# Side-chain swaps in a minibinder against the ribonuclease VapC

The binder covers a largely helical surface of the bacterial ribonuclease VapC, where leucines and alanines lie among several arginines and short stretches of loop. The binder is a helical protein of 70 residues. All structures and binding outcomes described here come from computation, and none from measurement.

Target sequence: MILLDSNVLVALTDPRERLHRRAARDLRRLARSPLGVPLPVLTEACFLLPRAHHRARLRDLLQALSAGPCPIADDAGLRNDIFAWLVGYADHEPDWADGYLAVVCGRERRFKVWTYDREFRTIWRRPDGSRIPLAV

Starting binder sequence: MTLQEFFFEVLDNPNYDEVFDAQEAELRAELGDSGAGKAEVAEVRGAYEVAKTIHIAYEEAEASGEEDDQ

Folding the sequences together gives this model.
Amino acid sequence: MILLDSNVLVALTDPRERLHRRAARDLRRLARSPLGVPLPVLTEACFLLPRAHHRARLRDLLQALSAGPCPIADDAGLRNDIFAWLVGYADHEPDWADGYLAVVCGRERRFKVWTYDREFRTIWRRPDGSRIPLAV
Amino acid sequence: MTLQEFFFEVLDNPNYDEVFDAQEAELRAELGDSGAGKAEVAEVRGAYEVAKTIHIAYEEAEASGEEDDQ
């Protein structure tokens, strides 16, 4: 399963985004793979896309792609692991969604992240220190 | 066709307006003016508008030879 980051959701949804064309090209390559959008990532994307027409387009995109939730159970163990990850990276000021993606890729090691955020390549790691698999 | 199949048909087909018109006509013929029929047409239209935008962006990227930085 490929997990989408918020910058991908924004780029696909808003044609005026700088990364819209790159996201369009990457979508054609990636979209036939199973896609997931974690709830924290969707929350962040909706914060970045506050207008109703952008949120409607985001909804329509996710429905058409059959992009479902991340299948990892939301429990106290997951929450505690994300907080521990954020503490370990505090000097880089990661977002909650960054920690969520890193931790779930540690639990389900076949997951990949689709993101344009360089920190996923250069800084962010799984809790065990291994590289997070990237789709792009 | 499924909503996902329709989305990819709009992405890939240069005649995407005709793809949408055919799908809309099929749904209206099957479901009529029912509330369910209107909801399905609205869903298909929403997918069409998103896929059309992405289709145009892909064609523009290919025509310009523009590549992402590596």
């Amino acid at each position: 399963m490929i997990l989408l980051d918020s910058n991908v959701l924004v780029a696909l949804t808003d044609p005026r985004e700088r990364l819209h064309r790159r996201a369009a090209r990457d979508l054609r390559r990636l979209a036939r793979s199973p896609l997931g959008v974690p709830l924290p990532v969707l929350t962040e994307a909706c914060f970045l896309l506050p207008r109703a027409h952008h949120r409607a387009r985001l909804r329509d995109l996710l429905q058409a792609l059959s992009a479902g939730p991340c299948p990892i159970a939301d429990d106290a163990g997951l929450r505690n692991d994300i907080f521990a990850w954020l503490v370990g990276y505090a000097d880089h000021e990661p977002d909650w969604a960054d920690g969520y993606l890193a931790v779930v890729c540690g639990r389900e090691r076949r997951f990949k992240v689709w993101t344009y955020d360089r920190e996923f390549r250069t800084i962010w790691r799984r809790p065990d220190g291994s590289r997070i698999p990237l789709a792009v | 066709m499924t909503l996902q199949e329709f989305f990819f048909e709009v992405l890939d087909n240069p005649n995407y307006d005709e793809v949408f018109d055919a799908q809309e006509a099929e749904l209206r013929a099957e479901l009529g003016d029912s509330g369910a029929g209107k909801a399905e047409v609205a869903e298909v239209r929403g997918a069409y508008e998103v896929a059309k935008t992405i289709h145009i962006a892909y064609e523009e990227a290919e025509a310009s030879g523009e590549e992402d930085d590596q």

At the outset, the binder's first helix meets the target around Ala31, Ala64 and Leu65, while its third helix reaches from target Arg57 and Leu61 to Arg21, Arg25 and Arg28. Each mutant is made from the best design so far, the incumbent, and compared with it.

## G37A

Binder Gly37, in the third helix, has no lasting contact with the target. Swapping it for alanine leaves predicted binding essentially unchanged, and the starting design remains the incumbent. Ala37 also stays clear of the target, and alanine's greater preference for helices brings no evident benefit.

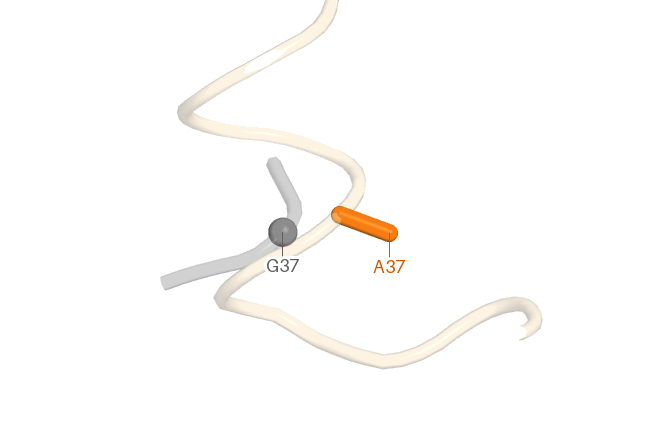
The G37A swap, with the old residue in gray and the new in orange; target residues, blue in close-ups, are too distant to be drawn here. The close-ups each come from a single predicted structure, whose polar contacts are dashed; the text counts only contacts that most of the models share.

## F7W and V50L

Two hydrophobic binder residues grow larger. Phe7, in the first helix, rests against target Leu27, Leu61, Ala64 and Leu65, and Val50, in the third, against Arg57 and Leu61. The mutant is far inferior by the score and is discarded. It cannot be placed reliably on the target. Crowding around target Leu61, which both original residues touch, is a plausible cause, but neither swap can be blamed individually.

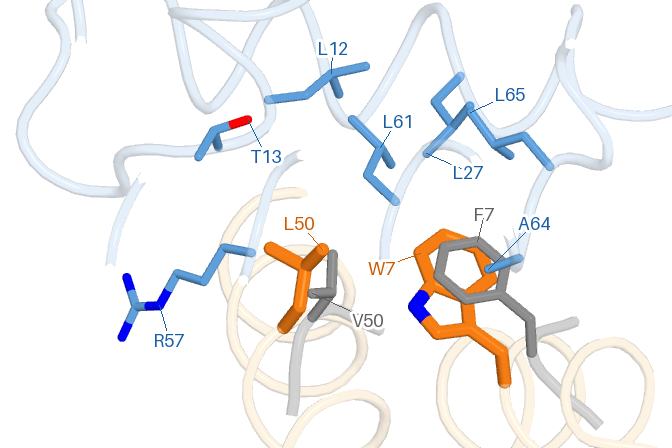
F7W and V50L among target residues including Leu27, Arg57, Leu61 and Leu65.

## F7E and D68P

Binder Phe7, on its leucine-rich patch, becomes glutamate, while Asp68, a tail residue that grazes target Arg25, becomes proline. The pair is predicted to diminish binding greatly and is not kept. Again no dependable bound arrangement emerges. Placing a charge against nonpolar side chains seems the likelier fault, although the proline may contribute.

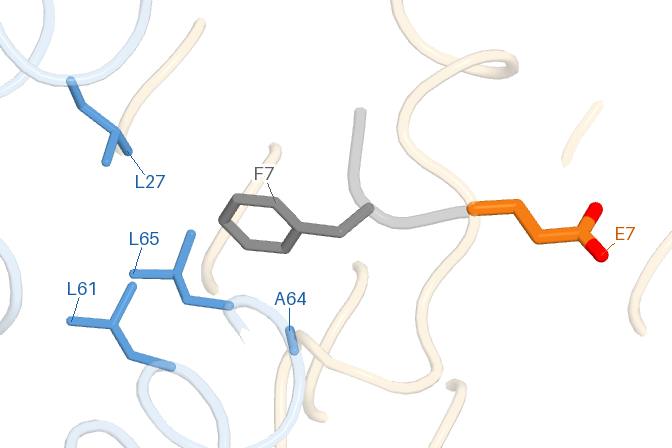
F7E, with the mutant laid onto the earlier design's pose, beside target Leu27, Leu61, Ala64 and Leu65.

## A51M and T53E

Both swaps lie in the binder's third helix. Ala51 has no persistent target contact, whereas Thr53 touches target Pro15 and hydrogen-bonds to Arg57. This mutant is superior by the score and becomes the incumbent, carrying both swaps forward.

Met51 now reaches target Ala64, and Glu53 forms a salt bridge with Arg57 while staying against Pro15. The binder's first helix also adjusts: Gln4 gains contacts with target Ala31, Ala64 and Leu65, as Leu3 leaves Ala64 and Phe7 leaves Leu27 and Leu61. Added nonpolar contact and charge pairing could each help, but their shares cannot be separated.

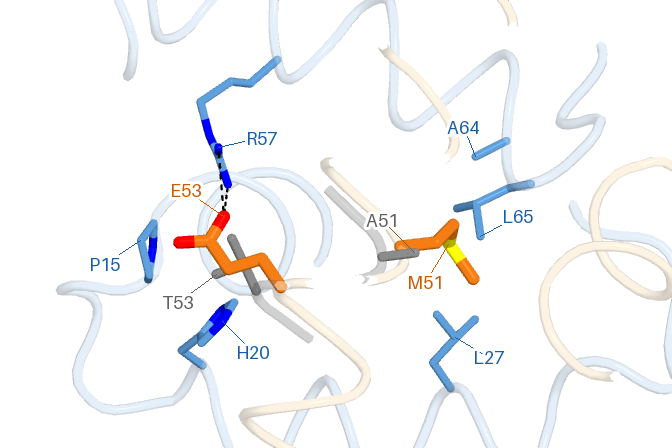
A51M and T53E with nearby target residues, including Pro15, Leu27, Arg57 and Ala64.

## Q70E

The binder's last residue, Gln70, has no stable partner on the target. With glutamate in its place the mutant scores about level with the incumbent, which stays. Glu70 finds no partner either, so the added negative charge apparently goes unused despite the target's arginines.

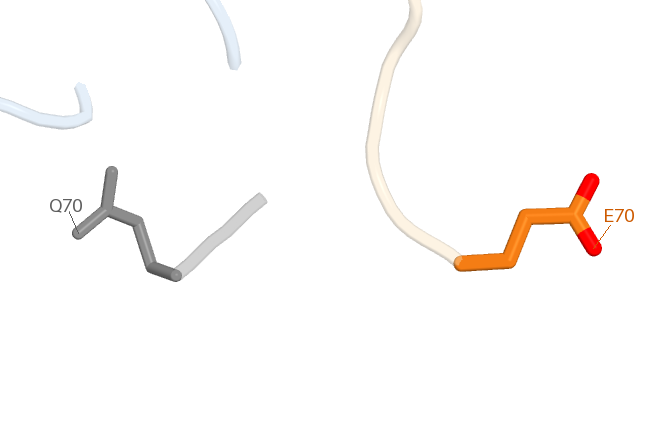
Q70E, with the old binder laid onto the new pose and no target residue near enough to draw.

## E53D

Binder Glu53, which touches target Pro15 and pairs with Arg57, is shortened to aspartate. Predicted binding hardly moves, and glutamate is retained. Asp53 preserves both interactions, suggesting that a carboxylate serves here at either length, perhaps because the flexible arginine can adjust.

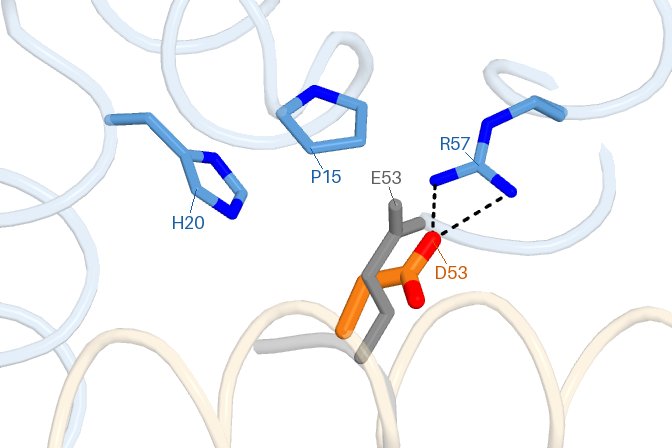
E53D beside target Pro15, His20 and Arg57.

## E43K

This swap reverses the charge of binder Glu43, a third-helix residue that only brushes target Gln63. By the score the mutant is neither superior nor inferior, and it is set aside. Lys43 lies more fully against Gln63, while binder Gln4 loses touch with target Ala31. The sign of the charge seems to matter little at this peripheral position.

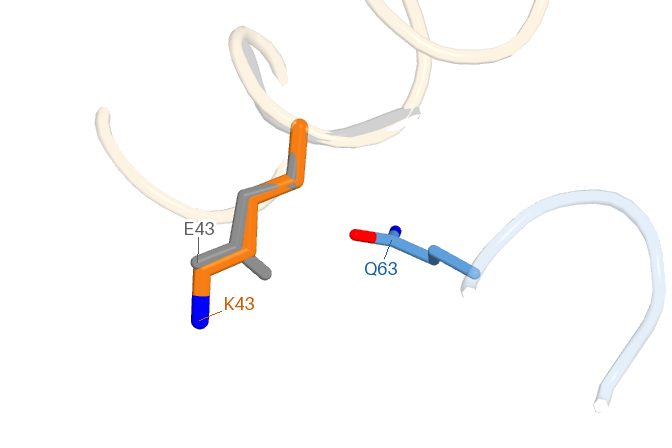
E43K next to target Gln63.

## Y58Q and D68E

Binder Tyr58, in the third helix, lies across target Ala24, Arg25 and Arg28, and Asp68 in the tail now touches target Arg22. Swapping them for glutamine and glutamate, respectively, is predicted to diminish binding, so the incumbent stands.

Gln58 touches and hydrogen-bonds to Arg28 and Ala24, the latter through the target's backbone, but no longer covers Arg25. Glu68 only skims target Leu19 and Arg22. Binder Phe8 also loses target Leu27 and Arg28, and binder Glu62 its salt bridge to Arg25. The new hydrogen bonds probably fail to replace a broad aromatic surface, though the tail swap may share responsibility.

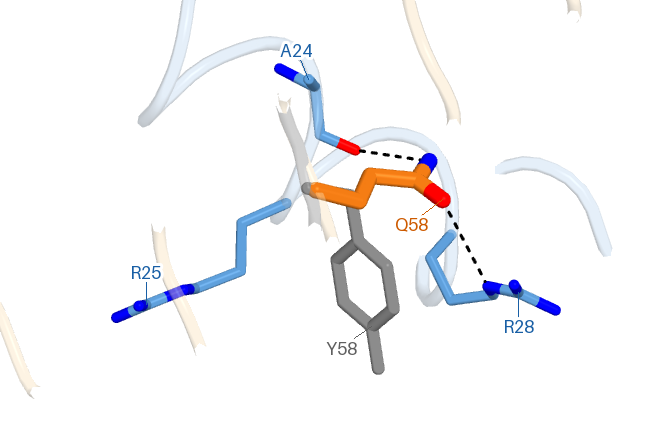
Y58Q with target Ala24, Arg25 and Arg28.

## Q70W

The binder's terminal Gln70, still unengaged, is swapped for tryptophan. The score shows no real difference, and glutamine stays. Trp70 makes only glancing contact with target Arg25; a large ring on a presumably mobile tail seems to add little.

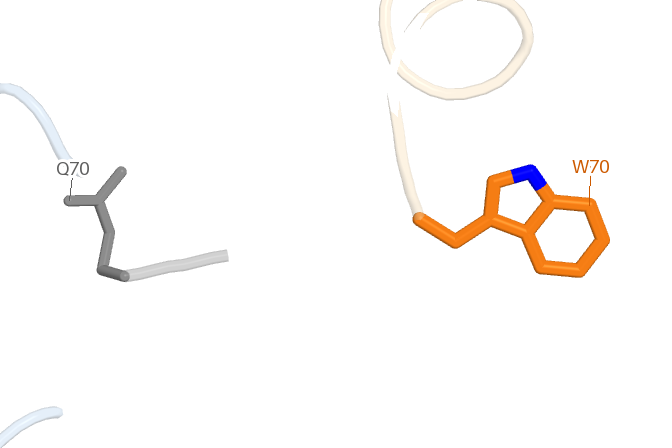
Q70W, with the old binder superimposed on the new pose and no target residue within drawing range.

## E60H

Histidine replaces binder Glu60, which forms a salt bridge from the third helix to target Arg21. Binding is predicted to be much the same, and the swap is not adopted. His60 rests against Arg21 instead. Either this contact compensates, or the salt bridge is worth little, as is common for charge pairs exposed to water.

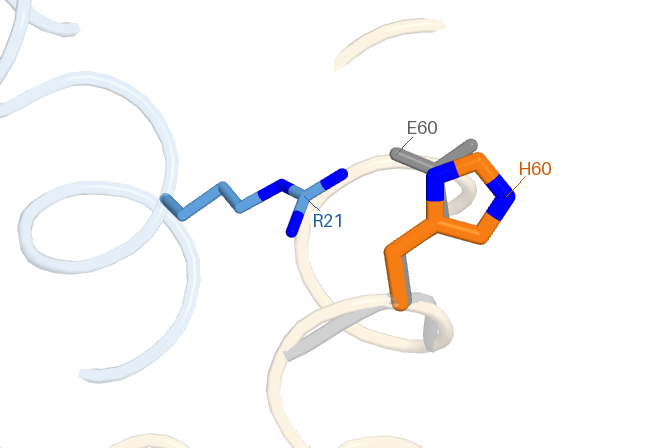
E60H beside target Arg21.

## V50P

Binder Val50, in contact with target Arg57 and Leu61, becomes proline. The result is inferior by the score, so valine remains. Pro50 touches target Asp60 and Leu61. Elsewhere in the binder, Leu3 gains target Ala64 and Ile54 gains Leu61, but Glu53 loses Pro15. Proline lacks the amide hydrogen that a helix uses for its own bonding, so local distortion may outweigh the added contacts.

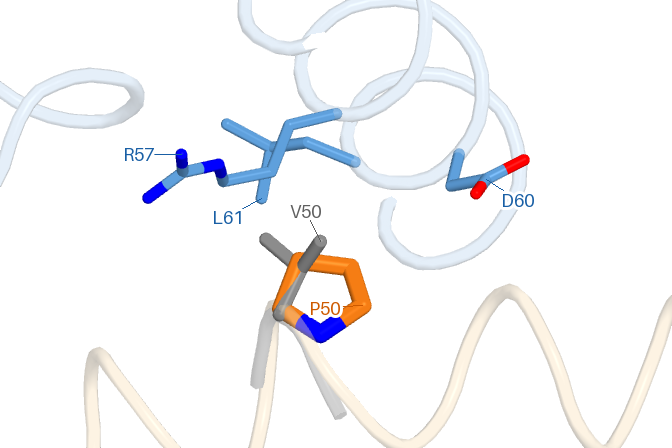
V50P with target Arg57, Asp60 and Leu61.

## Q4R

In the binder's first helix, Gln4 touches target Ala31 and Leu65, hydrogen-bonds to the Leu65 backbone, and shares a main-chain hydrogen bond with Ala64. Swapping it for arginine is predicted to boost binding, and this mutant takes over as the incumbent.

Arg4 keeps those hydrogen bonds, adds others to the backbones of target Ala31 and Ser33, and lies against Leu35 and Leu65. Binder Leu3 and Arg4 both gain backbone hydrogen bonds with target Ser66, and binder Ala47 meets Gln63. The likely advantage is a long side chain rich in hydrogen-bond donors, able to reach the carbonyls of a target loop. A positive residue can thus suit one site on an arginine-rich surface.

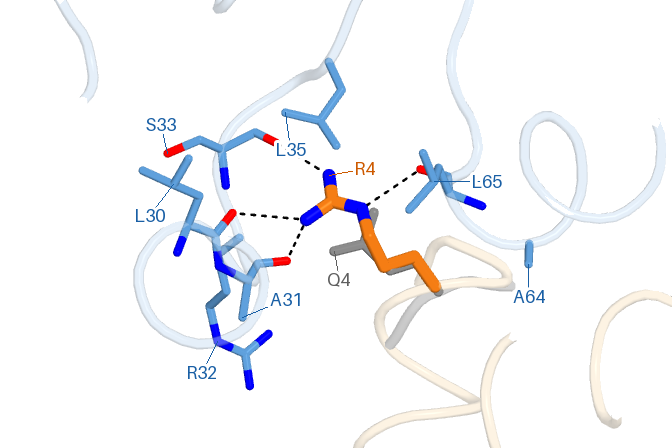
Q4R among target residues including Ala31, Ser33, Leu35, Ala64 and Leu65.

## V50N and A61E

Two third-helix residues of the binder turn polar. Val50 now sits against target Asp60 and Leu61, while Ala61 touches target Arg21 and has a backbone hydrogen bond with Arg25. By the score this mutant is far inferior, and it is dropped. Its position on the target is too uncertain for contacts to be assigned. Asparagine may be a poor neighbor for Leu61, but an effect of Glu61 cannot be excluded.

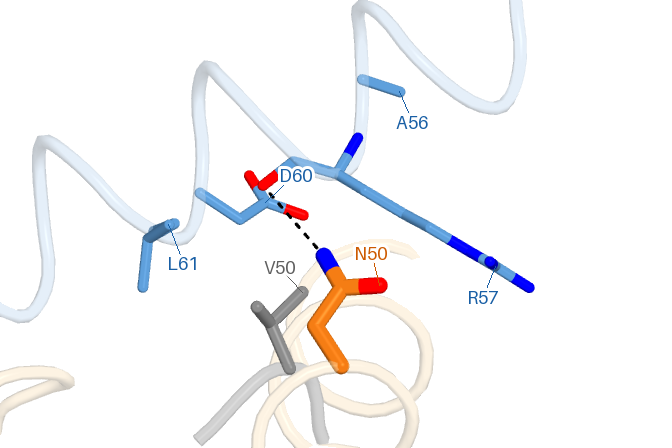
V50N with target Ala56, Arg57, Duplicate-free neighbors Asp60 and Leu61.

## V50W

Binder Val50, beside target Asp60 and Leu61, is swapped on its own for tryptophan. This is predicted to diminish binding sharply, and the incumbent holds.

Trp50 reaches target Leu27, Arg57, Leu61 and Leu65 and hydrogen-bonds to the Leu12 backbone, while binder Phe8 and Leu11 gain target Arg32 and Arg28, respectively. However, binder Leu3 and Arg4 lose their bonds to target Ser66, and Arg4 leaves Leu35. The bulky ring may fit only by unseating the start of the first helix. Taken together, the mutants at position 50 suggest a need for a compact, nonpolar residue compatible with a helix.

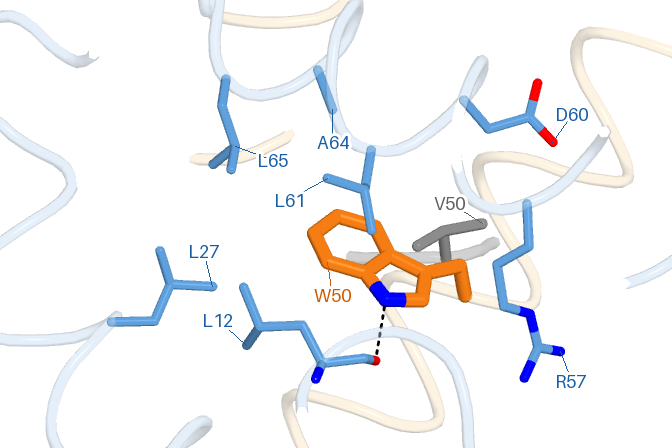
V50W among target residues including Leu12, Leu27, Arg57, Leu61 and Leu65.

## R4K and F8L

Binder Arg4, bonded to the target backbone at Ala31, Ser33 and Leu65, becomes lysine. One turn along, Phe8, which covers target Leu27, Arg28 and Ala31, becomes leucine. The mutant roughly ties with the incumbent by the score and does not replace it.

Lys4 still bonds to Ala31, Ser33 and Ser66, though no longer to Ala64 or Leu65. Leu8 retains only Ala31, and binder Met51 loses target Leu27. These losses have no evident cost, perhaps because a long, positive side chain still engages the loop.

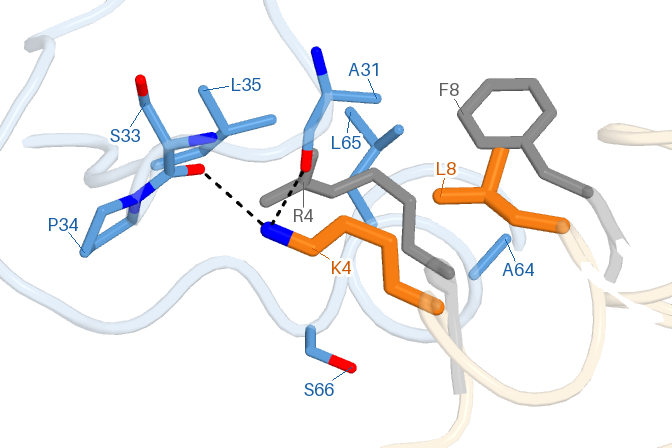
R4K and F8L near target residues including Ala31, Ser33, Leu35, Leu65 and Ser66.

## F8Y

Tyrosine adds a hydroxyl to the ring of binder Phe8, which contacts target Leu27, Arg28 and Ala31. No appreciable change in binding is predicted, and phenylalanine is kept. Tyr8 stays against Arg28 and Ala31 and hydrogen-bonds to the Arg28 backbone, but it leaves Leu27, and binder His55 loses its own bond to Arg28. Gains and losses may simply cancel.

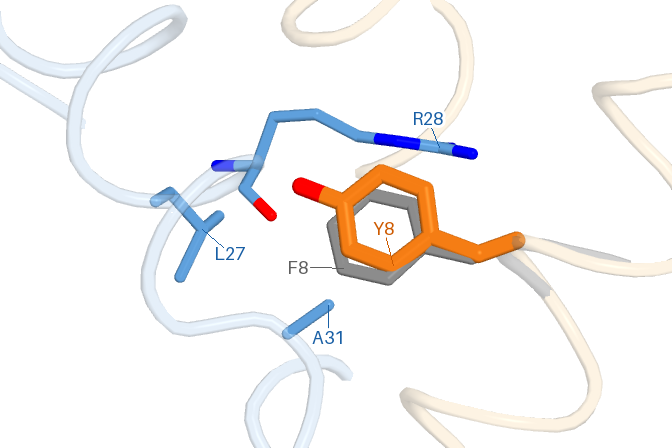
F8Y with target Leu27, Arg28 and Ala31.

## E60H revisited

Binder Glu60, still paired with target Arg21, is swapped for histidine in the present incumbent. Once more the score is about even, and glutamate stays. His60 again leans on Arg21, supporting the view that this particular salt bridge is replaceable.

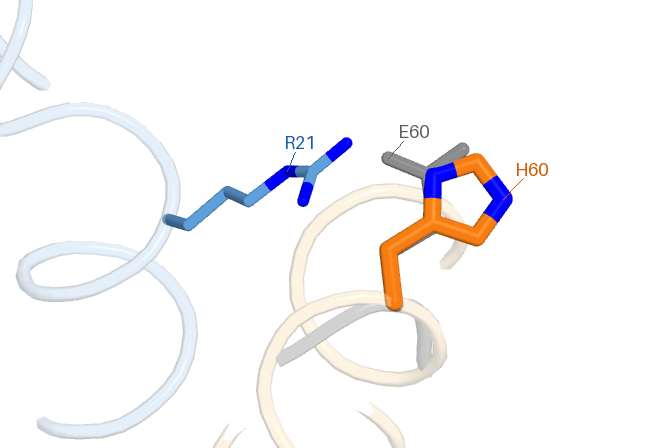
The E60H swap and target Arg21.

## The resulting design

The best design overall is the Q4R mutant, which also carries A51M and T53E. It is far superior to the starting design by the score, and its interface is modelled with confidence.

Final binder sequence: MTLREFFFEVLDNPNYDEVFDAQEAELRAELGDSGAGKAEVAEVRGAYEVMKEIHIAYEEAEASGEEDDQ

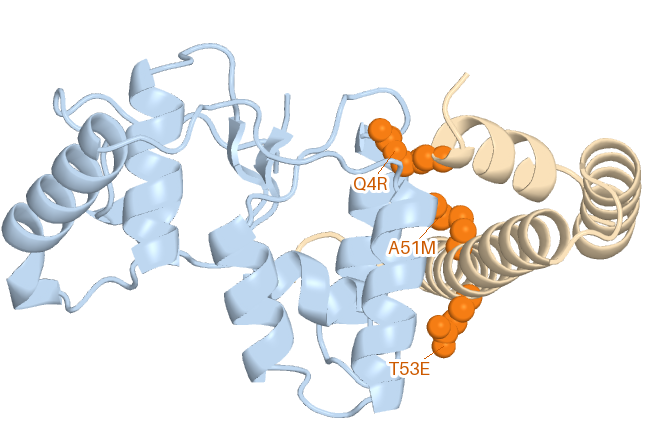
The whole final complex, with the target in pale blue, the binder in pale orange, and the side chains changed by Q4R, A51M and T53E as orange spheres.

## What VapC wants from a binder

The predictions favor a long, positive hydrogen-bond donor at binder position 4, directed at the target backbone around Ala31 and Ser33. Arginine gives the only gain traceable to a single swap, and lysine scores comparably when paired with F8L.

Over the target's nonpolar patch of Leu27, Leu61, Ala64 and Leu65, they favor keeping binder Phe7 and a compact Val50, although Phe7 is only ever changed alongside another residue. Methionine at binder position 51 and an acid at 53 are favored as a pair, with either glutamate or aspartate meeting target Arg57. Along target Ala24, Arg25 and Arg28, the aromatic binder Tyr58 appears worth preserving, while position 8 accepts phenylalanine, tyrosine or, alongside Lys4, leucine.

Binder Glu5, Asp12, Glu60, Glu62, Glu67 and Asp68 pair with the surrounding target arginines, but Glu60 shows that a modelled salt bridge need not be essential. The swaps at binder positions 37, 43 and 70 make little difference.

The predictions argue against proline or great bulk at position 50 and, less directly, against polar residues at 7 or 50, enlarging both together, or removing the ring at 58. On this surface they favor side chains that fit without disturbing the neighboring contacts.